Antibody Fv design against Ferredoxin-1

Target, Ferredoxin-1: MKVIINGKEFDIPKGVRFGELSHEIEKAGIEFGCTDGQCGVCVARVIKGMECLNEPSEEEEETLWRVGAVDEDQRLTCQLVIEKEDCDEIVIESED

Starting Fv, with heavy (HC) and light (LC) chains each numbered sequentially: VH: EVQLVESGGGVVQPGGSLRLSCAASGFTFSNSLMSWIRQAPGKGLEWVSGIFSPNRRTYYRDSVKGRFTISRDNSRKTLYLQMNSLRAEDTAVYYCARYTVLPDGAVVMEYWGQGTTVTVSS VL: DIVMTQTPLSLPVTPGEPASISCRSNQDFSNEYASSNIEWYLQKPGQSPRLLIYKVSNRFSGVPDRFSGSGAGTDFTLRISRVEAEDVGVYYCMQNGRRPLTFGQGTKVDIK

The predicted pose of the binder on its target:
């Protein structure tokens, strides 16, 4: 599925956790720390296509809370999984 | 100025129901993080429930889970606590609180209402 | 649930003297990426609670510098370097890292 991260295009399969692609995604400018949802370094904004992504877990929500990333469009990039492929694209941008 | 005003408290028999309201003003209500906190007479503070994002989970302390429901109405700028199957131990002053995200990322209960009193007695 | 235990539960003080309140958690809920989220609140008589300290040691805006917080792991302390008459009330620690959020029992500070 087409995923645009900071303007860079990726083809990411359904069911693949983005943290497992951290090496590739970092080249688009998303920083990763732990990649297991505990550090909050990979916070980003889902501008488009959130409905095709997994719901955040309770653990992800606690991490977002701890780092103050509490807006509805904020996710831990490392925890994202595509669950549906009926979006045209997913668009993700790093924090300012 | 941020203001929170609770209402809907009263006297109710065990097993009864009550809905508390928290009217909010002075801030963008949509996506606001809010909680209910209670204080039994002569006792300490006890966190009851939180709504931390409109599209994410609501959270409850175990003793109220299944009996209380937190919700909000963004058009009315009002937080609610629906309390069912009330017990004597639910007797308390109920506060609503609004969280603030500080520059260093801390999420804190900066604003509290005056409280509304719930009394559950025979 | 994280249980927060405060000591003492009652603290009579003489104005001008220091005071300390201890708060202990039953678990260490920090990790290598996040410090403990311990907050301290004051509830003055007849008032709603007011935030004093967040993230263990940070004074909230408008809180006098006689208030300080410290601690790590499971042991946390609120200190008032010189108690004033207006400091009377009940002090609560709270953990804000795990759900449900949990308060200590409160410490009532009174003038002797």
């Amino acid at each position: 599925m087409k995923v645009i991260i900071n303007g860079k295009e990726f083809d990411i399969p359904k069911g693949v956790r983005f943290g497992e692609l951290s090496h590739e995604i970092e080249k688009a400018g998303i920083e990763f720390g732990c990649t297991d949802g505990q550090c909050g370094v990979c916070v980003a904004r889902v501008i488009k296509g959130m409905e095709c992504l997994n719901e955040p877990s309770e653990e992800e929500e606690e991490t977002l809370w701890r780092v103050g990333a509490v807006d509805e469009d904020q996710r831990l990039t490392c925890q994202l999984v595509i669950e549906k492929e009926d979006c045209d694209e997913i668009v993700i941008e790093s924090e300012d | 100025e941020v203001q929170l005003v609770e209402s809907g408290g009263g006297v109710v028999q065990p097993g009864g129901s009550l809905r508390l309201s928290c009217a909010a003003s002075g801030f963008t209500f949509s996506n606001s993080l809010m909680s209910w906190i209670r204080q039994a007479p002569g006792k300490g503070l006890e966190w009851v429930s939180g709504i931390f994002s409109p599209n994410r989970r609501t959270y409850y302390r175990d003793s109220v889970k299944g009996r209380f429901t937190i919700s909000r109405d963004n058009s009315r700028k009002t937080l609610y606590l629906q309390m069912n199957s009330l017990r004597a131990e639910d007797t308390a002053v109920y506060y609503c609180a609004r969280y603030t995200v500080l520059p260093d990322g801390a999420v804190v209960m900066e604003y509290w209402g005056q409280g509304t009193t719930v009394t559950v007695s025979s | 649930d994280i249980v927060m235990t405060q000591t003492p539960l009652s603290l009579p003080v003489t104005p001008g003297e220091p005071a300390s309140i201890s708060c202990r958690s039953n678990q260490d809920f920090s990790n290598e990426y996040a410090s403990s989220n311990i907050e301290w609140y004051l509830q003055k008589p007849g008032q709603s609670p007011r935030l004093l300290i967040y993230k263990v040691s940070n004074r909230f805006s408008g809180v006098p510098d006689r208030f300080s917080g410290s601690g790590a792991g499971t042991d946390f302390t609120l200190r008032i370097s010189r108690v004033e008459a207006e400091d009377v009330g009940v002090y609560y620690c709270m953990q804000n890292g795990r759900r449900p959020l949990t308060f200590g029992q409160g410490t009532k500070v009174d003038i002797k």

None of these binders has been made or assayed, so all structures and outcomes are predictions.

Trial 1. The HC L33I/R56K, LC N96V variant's predicted engagement with the target fades sharply. HC R56 forms a salt bridge with target E61 and hydrogen bonds to the backbone of D71 and Q74, whereas lysine, lacking arginine's broad array of donors, only grazes P56. LC V96 loses the hydrogen bond to target W65, and HC N55 lets go of target E72. Since HC I33 keeps the leucine's contacts, the lost polar interactions are the likelier cause.

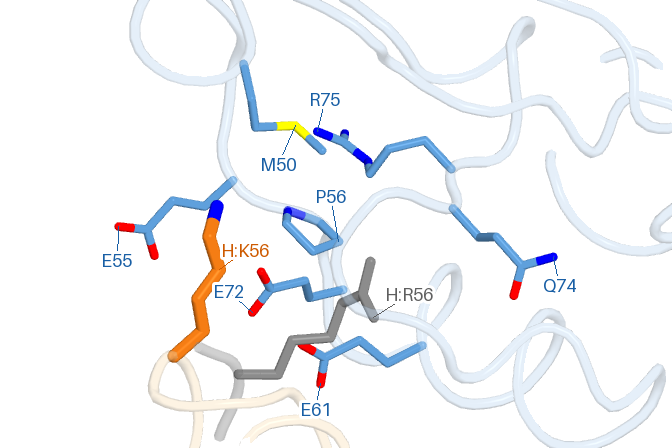
HC R56K near target P56, E61 and Q74, with the old side chain gray, the new one orange and target residues blue. Each close-up shows one of several predicted models, with close polar atoms joined by dashes; the description keeps to bonds found in a majority of the models.

Trial 2. In the HC S53R, LC E32I/R98H variant, predicted recognition of the target is improved over the running best. HC S53 only brushes target E72, but the longer arginine hydrogen bonds to the backbone of D71, E72 and Q74. Nearby, HC R56 gives up its bond to target Q74 and gains a salt bridge with E55. The two LC positions make little or no contact, so HC R53 is a plausible, though unisolated, source of the gain. All three substitutions carry forward.

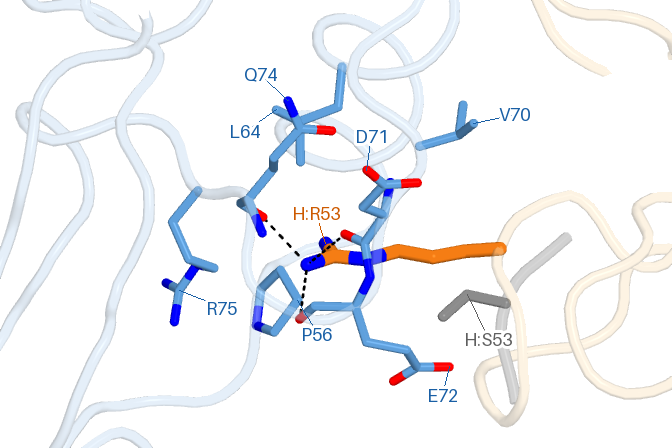
HC S53R with target D71, E72 and Q74.

Trial 3. Adding HC F52V/V101L to the binder is expected to make binding much weaker. In the running best, HC F52 rests against target W65, and HC V101 skims target G68 and V70. The variant cannot be placed reliably on the target, so there are no new contacts to explain the loss.

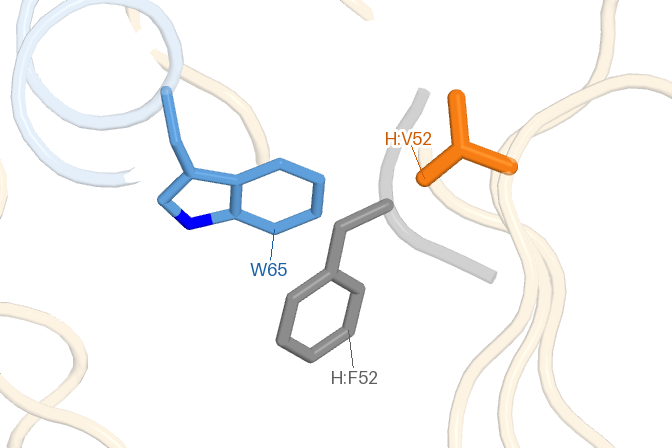
HC F52V beside target W65, with the variant overlaid on the earlier design's pose.

Trial 4. With HC Y99M/V101I and LC G97A, modelled engagement falls steeply. Methionine still meets target W65, as the tyrosine does, and HC I101 gains contact with target V70. LC A97 leans on target R66 but lacks the glycine's backbone hydrogen bond to it. HC L33 also parts from target W65, and HC R56 from target E55, so the cost may be spread over several sites.

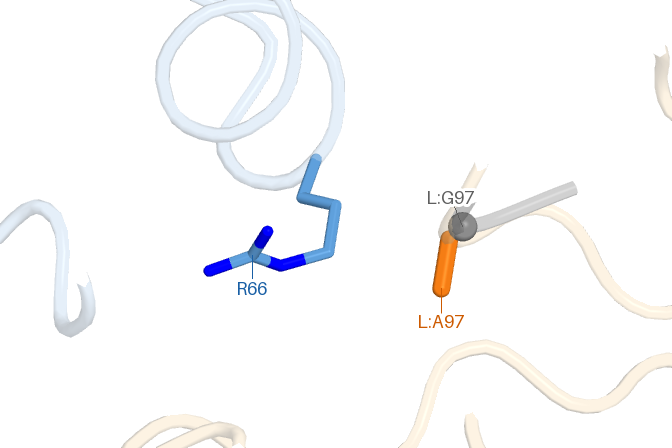
LC G97A next to target R66.

Trial 5. In the HC G105M/V107W, LC N37Q variant, predicted recognition is far poorer than in the running best. Beforehand, HC G105 bonds backbone to backbone with target G68, HC V107 sits against target W65, and LC N37 just reaches target R66. All three replacements are larger and could crowd this stretch, but the variant yields no dependable complex in which to check.

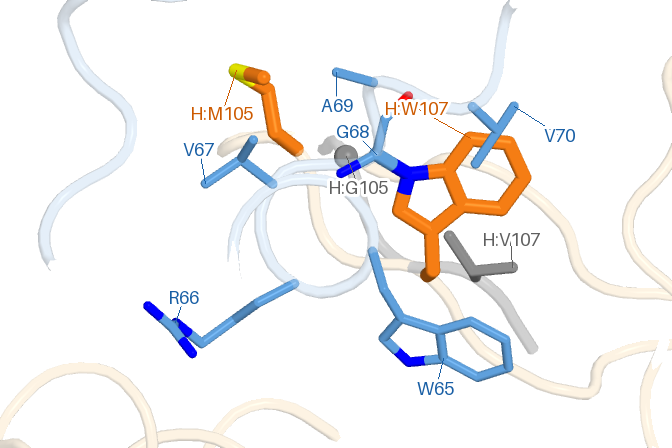
HC G105M/V107W with target residues W65 through V70.

Trial 6. Adding HC Y99L and LC G97S should weaken predicted binding greatly. Leucine keeps contact with target W65, while serine loses the backbone hydrogen bond to target R66. As in trial 4, an aromatic ring beside the tryptophan and a backbone bond disappear together, and either could account for the drop.

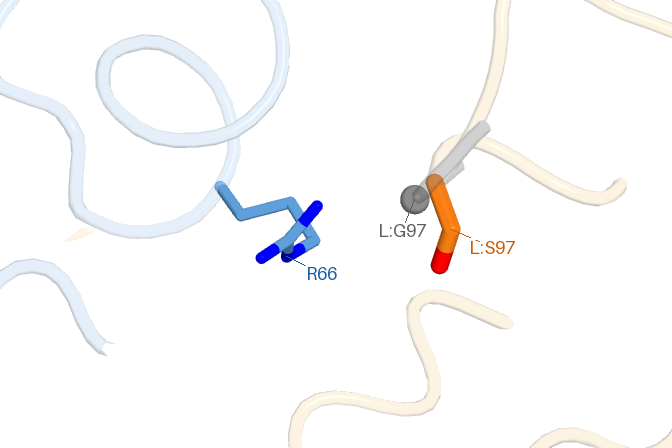
LC G97S next to target R66.

Trial 7. The LC N37H/R99F variant's engagement with the target is predicted to intensify. Where the asparagine hardly reaches target R66, histidine lies against it and hydrogen bonds to its backbone. LC F99 retains the arginine's contacts with target E62, including the backbone bond, and adds packing against E61 and W65. Both rings appear to fit the target helix more fully, and both substitutions join the running best.

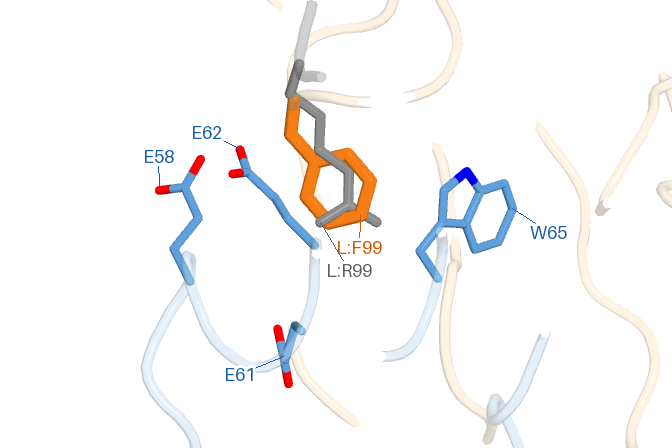
LC R99F with target E61, E62 and W65.

Trial 8. In the HC F52I, LC Y33N/G97N variant, computed recognition is about equal to that of the running best, which is retained. Isoleucine takes over the contact with target W65, suggesting that HC 52 need not be aromatic. LC N33 keeps target C39 but loses C34. LC N97 preserves the backbone bond to target R66 and adds packing, while LC N96 loses its backbone bond to target W65. These gains and losses may cancel.

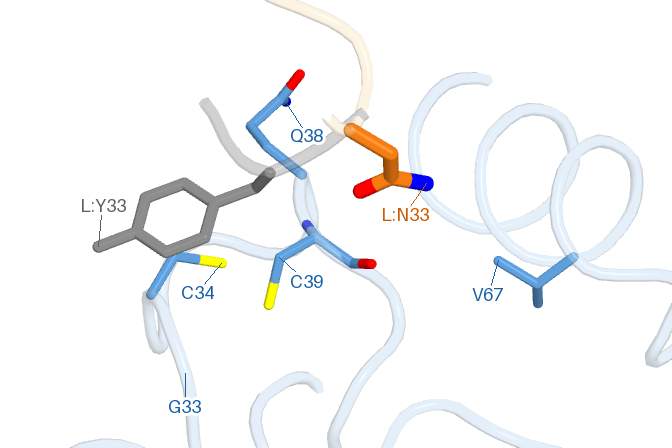
LC Y33N with target C34, Q38 and C39.

Trial 9. Adding HC V107H and LC H37E is predicted to make binding much weaker. HC H107 spreads from target W65 onto G68 and V70, but the backbone bond between HC G105 and target G68 is lost. LC E37 stays against target R66 without the histidine's hydrogen bond and, despite its opposite charge, forms no salt bridge. Extra packing seems a poor exchange for two bonds to the target backbone.

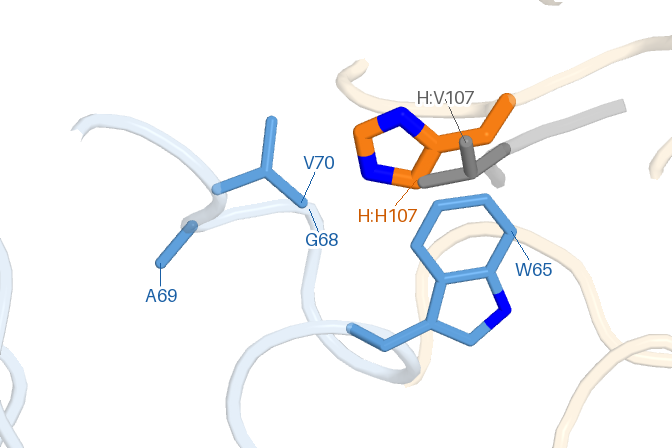
HC V107H with target W65, G68 and V70.

Trial 10. The LC H98E/F99N variant's modelled engagement fades. In the running best, LC H98 hydrogen bonds to target E62; glutamate makes only glancing contact, as might be expected between two acids. LC N99 keeps its backbone bond to target E62 but gives up the ring's packing against E61, E62 and W65.

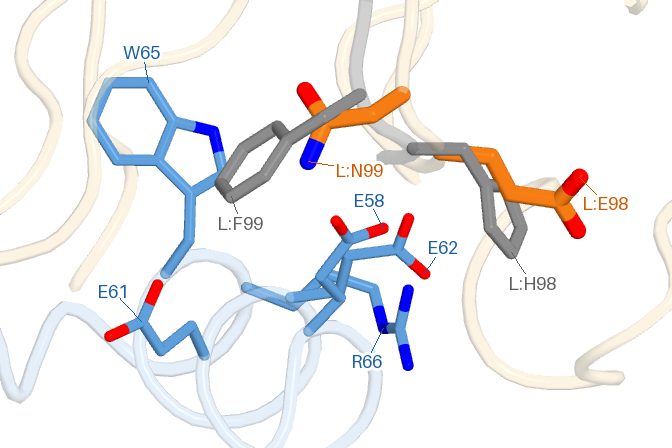
LC H98E/F99N with target E61, E62, W65 and R66.

Trial 11. In the HC L33Y/R56Y, LC F99L variant, predicted recognition falls far below the running best. The substitutions remove the charge that pairs HC R56 with target E55, enlarge the side chain that HC 33 sets against target W65 and V70, and take away the LC 99 ring. No trustworthy binding arrangement emerges, so the cause remains open.

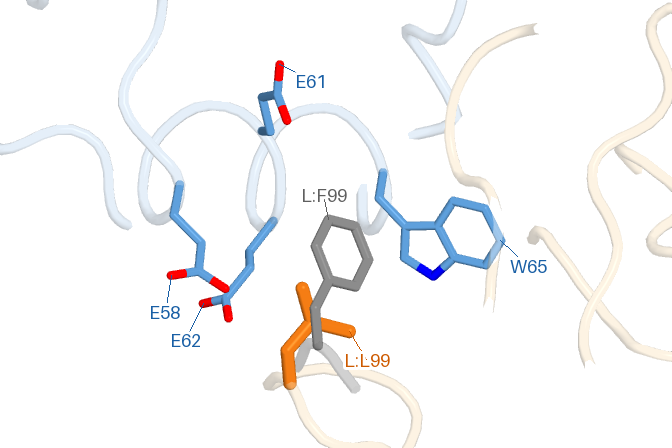
LC F99L with target E61, E62 and W65.

Trial 12. Adding HC R57L and LC F99R should leave predicted binding about the same, and neither is kept. Leucine still rests on target E61, though without the salt bridge or the bond to the backbone of P56. LC R99 holds target E62 but not E61 or W65. The contacts do not explain why these losses cost so little, but the result hints that LC F99 is not the sole source of the gain in trial 7.

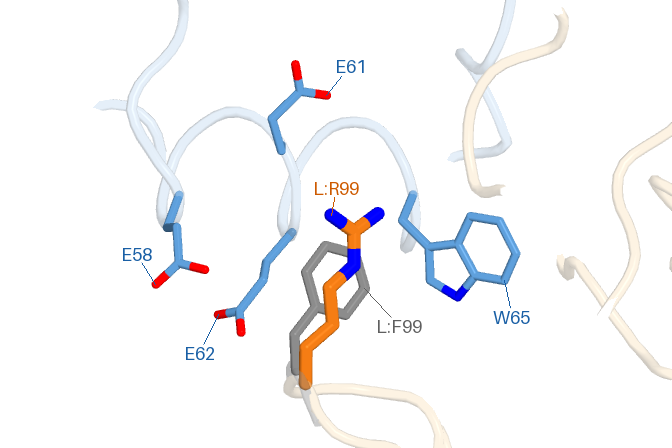
LC F99R with target E58, E61, E62 and W65.

Trial 13. With HC N55K and LC G97R, engagement is expected to decline. Lysine touches target E72 but loses the asparagine's hydrogen bond, and HC R53 also loses its bond to that residue's backbone. LC R97 forfeits the backbone bond to target R66 and brings two positive charges together. A new salt bridge between HC R57 and target E58 apparently cannot compensate.

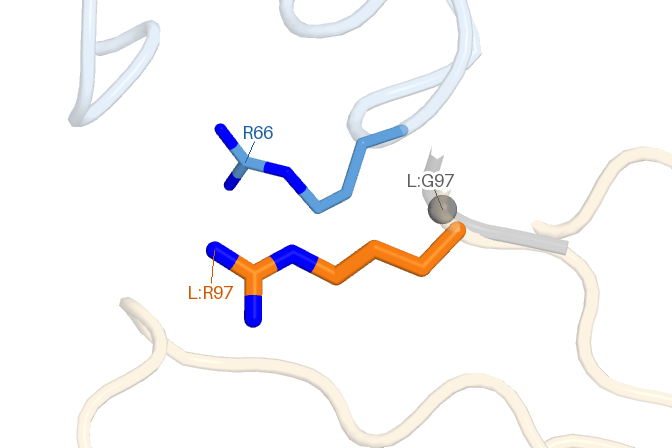
LC G97R next to target R66.

Trial 14. In the HC Y99L/V107L variant, computed recognition is much poorer than in the running best. Both leucines contact target W65, and HC L107 also reaches target G68. Elsewhere, HC N55 loses its hydrogen bond to target E72, while HC R57 gains a salt bridge with target E55. These shifts hardly explain so large a drop, though trials 4 and 6 also replace HC Y99, which suggests that the tyrosine matters.

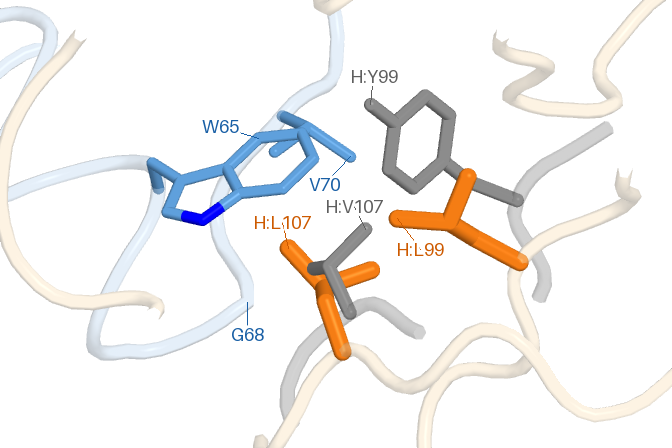
HC Y99L/V107L with target W65, G68 and V70.

Trial 15. Adding HC F52M/G105N to the binder is predicted to make binding tighter, and the pair carries forward. Methionine replaces phenylalanine against target W65, and asparagine maintains the glycine's backbone bond with target G68. The flexible methionine might settle better against the tryptophan, but the contacts give no clear reason for the gain; HC R53 even loses its bond to target D71.

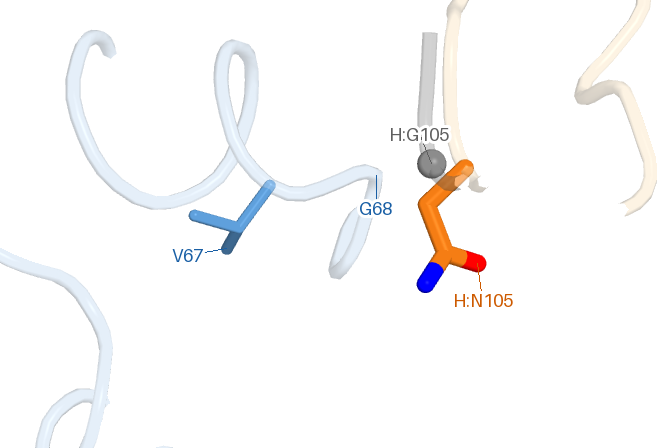
HC G105N with target V67 and G68.

Trial 16. The HC L33V/R57N/Y99A variant's predicted engagement weakens. Valine keeps contact with target W65 and V70. HC N57 trades the salt bridge with target E61 for a hydrogen bond and no longer reaches the backbone of P56 and S57, while HC R56 loses target E55 and P56. HC A99 falls short of target W65, although HC M109 and LC N96 now press against that ring, perhaps softening the loss.

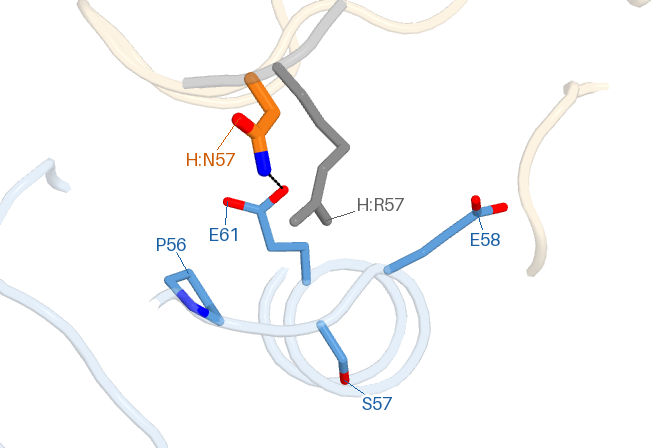
HC R57N with target P56, S57, E58 and E61.

Trial 17. In the HC P54N/N55A variant, predicted recognition is far poorer than in the running best. HC N54 gains packing against target E72, but HC A55 loses both its packing and its hydrogen bond there. HC R53 exchanges its bonds to the backbone of target E72 and Q74 for a salt bridge with D71. Removing the rigid proline together with a hydrogen-bonding side chain may unsettle this loop.

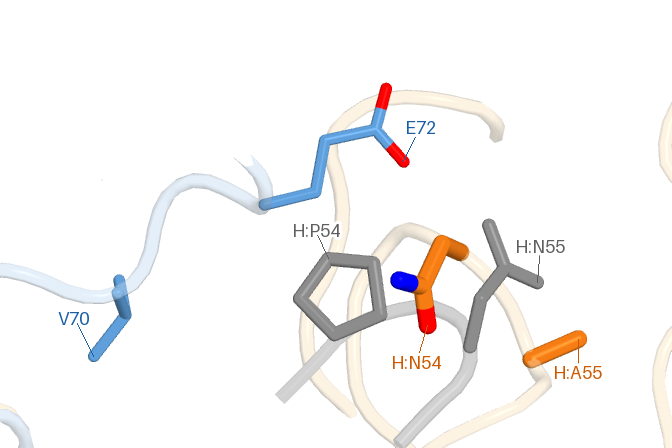
HC P54N/N55A with target V70 and E72.

The best design overall comes from trial 15 and carries HC F52M/S53R/G105N and LC E32I/N37H/R98H/R99F. It is predicted to bind far better than the starting Fv, and its interface is modelled with confidence.

Final sequence: VH: EVQLVESGGGVVQPGGSLRLSCAASGFTFSNSLMSWIRQAPGKGLEWVSGIMRPNRRTYYRDSVKGRFTISRDNSRKTLYLQMNSLRAEDTAVYYCARYTVLPDNAVVMEYWGQGTTVTVSS VL: DIVMTQTPLSLPVTPGEPASISCRSNQDFSNIYASSHIEWYLQKPGQSPRLLIYKVSNRFSGVPDRFSGSGAGTDFTLRISRVEAEDVGVYYCMQNGHFPLTFGQGTKVDIK

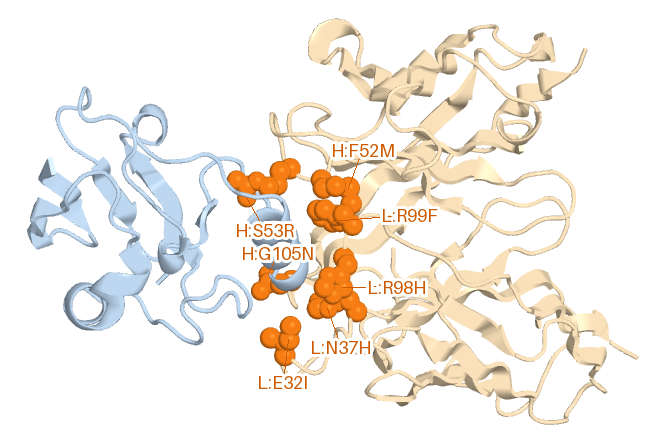
The final complex, with the target pale blue, the binder pale orange and side chains that differ from the start as orange spheres.

The predictions favor a binder that surrounds target W65 with largely nonpolar side chains, here HC L33, M52, Y99 and V107 and LC F99, while LC N96 supplies hydrogen bonds. HC 52 accommodates phenylalanine, isoleucine or methionine. Tyrosine at HC 99 and the compact valine at HC 107 look worth keeping, since every variant replacing either fares worse, although always with other substitutions present.

Along the target's acidic surface, they favor long hydrogen-bond donors in the second HC binding loop. HC R53 reaches the backbone of target E72 and Q74, HC R56 pairs with target E55, and the seemingly more replaceable HC R57 joins HC Y59 at target E61. The shorter HC N55 bonds to target E72. On the light chain, the favored design has histidines at LC 37 and 98 to bond with target R66 and E62, and LC Y33 covers target C34, Q38 and C39.

The predictions also favor preserving the backbone bonds from HC 105 to target G68 and from LC 97 to target R66, which glycine and asparagine both allow. They argue against acids at LC 37 or 98, a positive charge at LC 97, extra bulk at HC 107, and replacing HC N55 or R56. These preferences are inferred from substitutions made in combination, but they point the same way: added packing seldom makes up for a lost hydrogen bond on this target.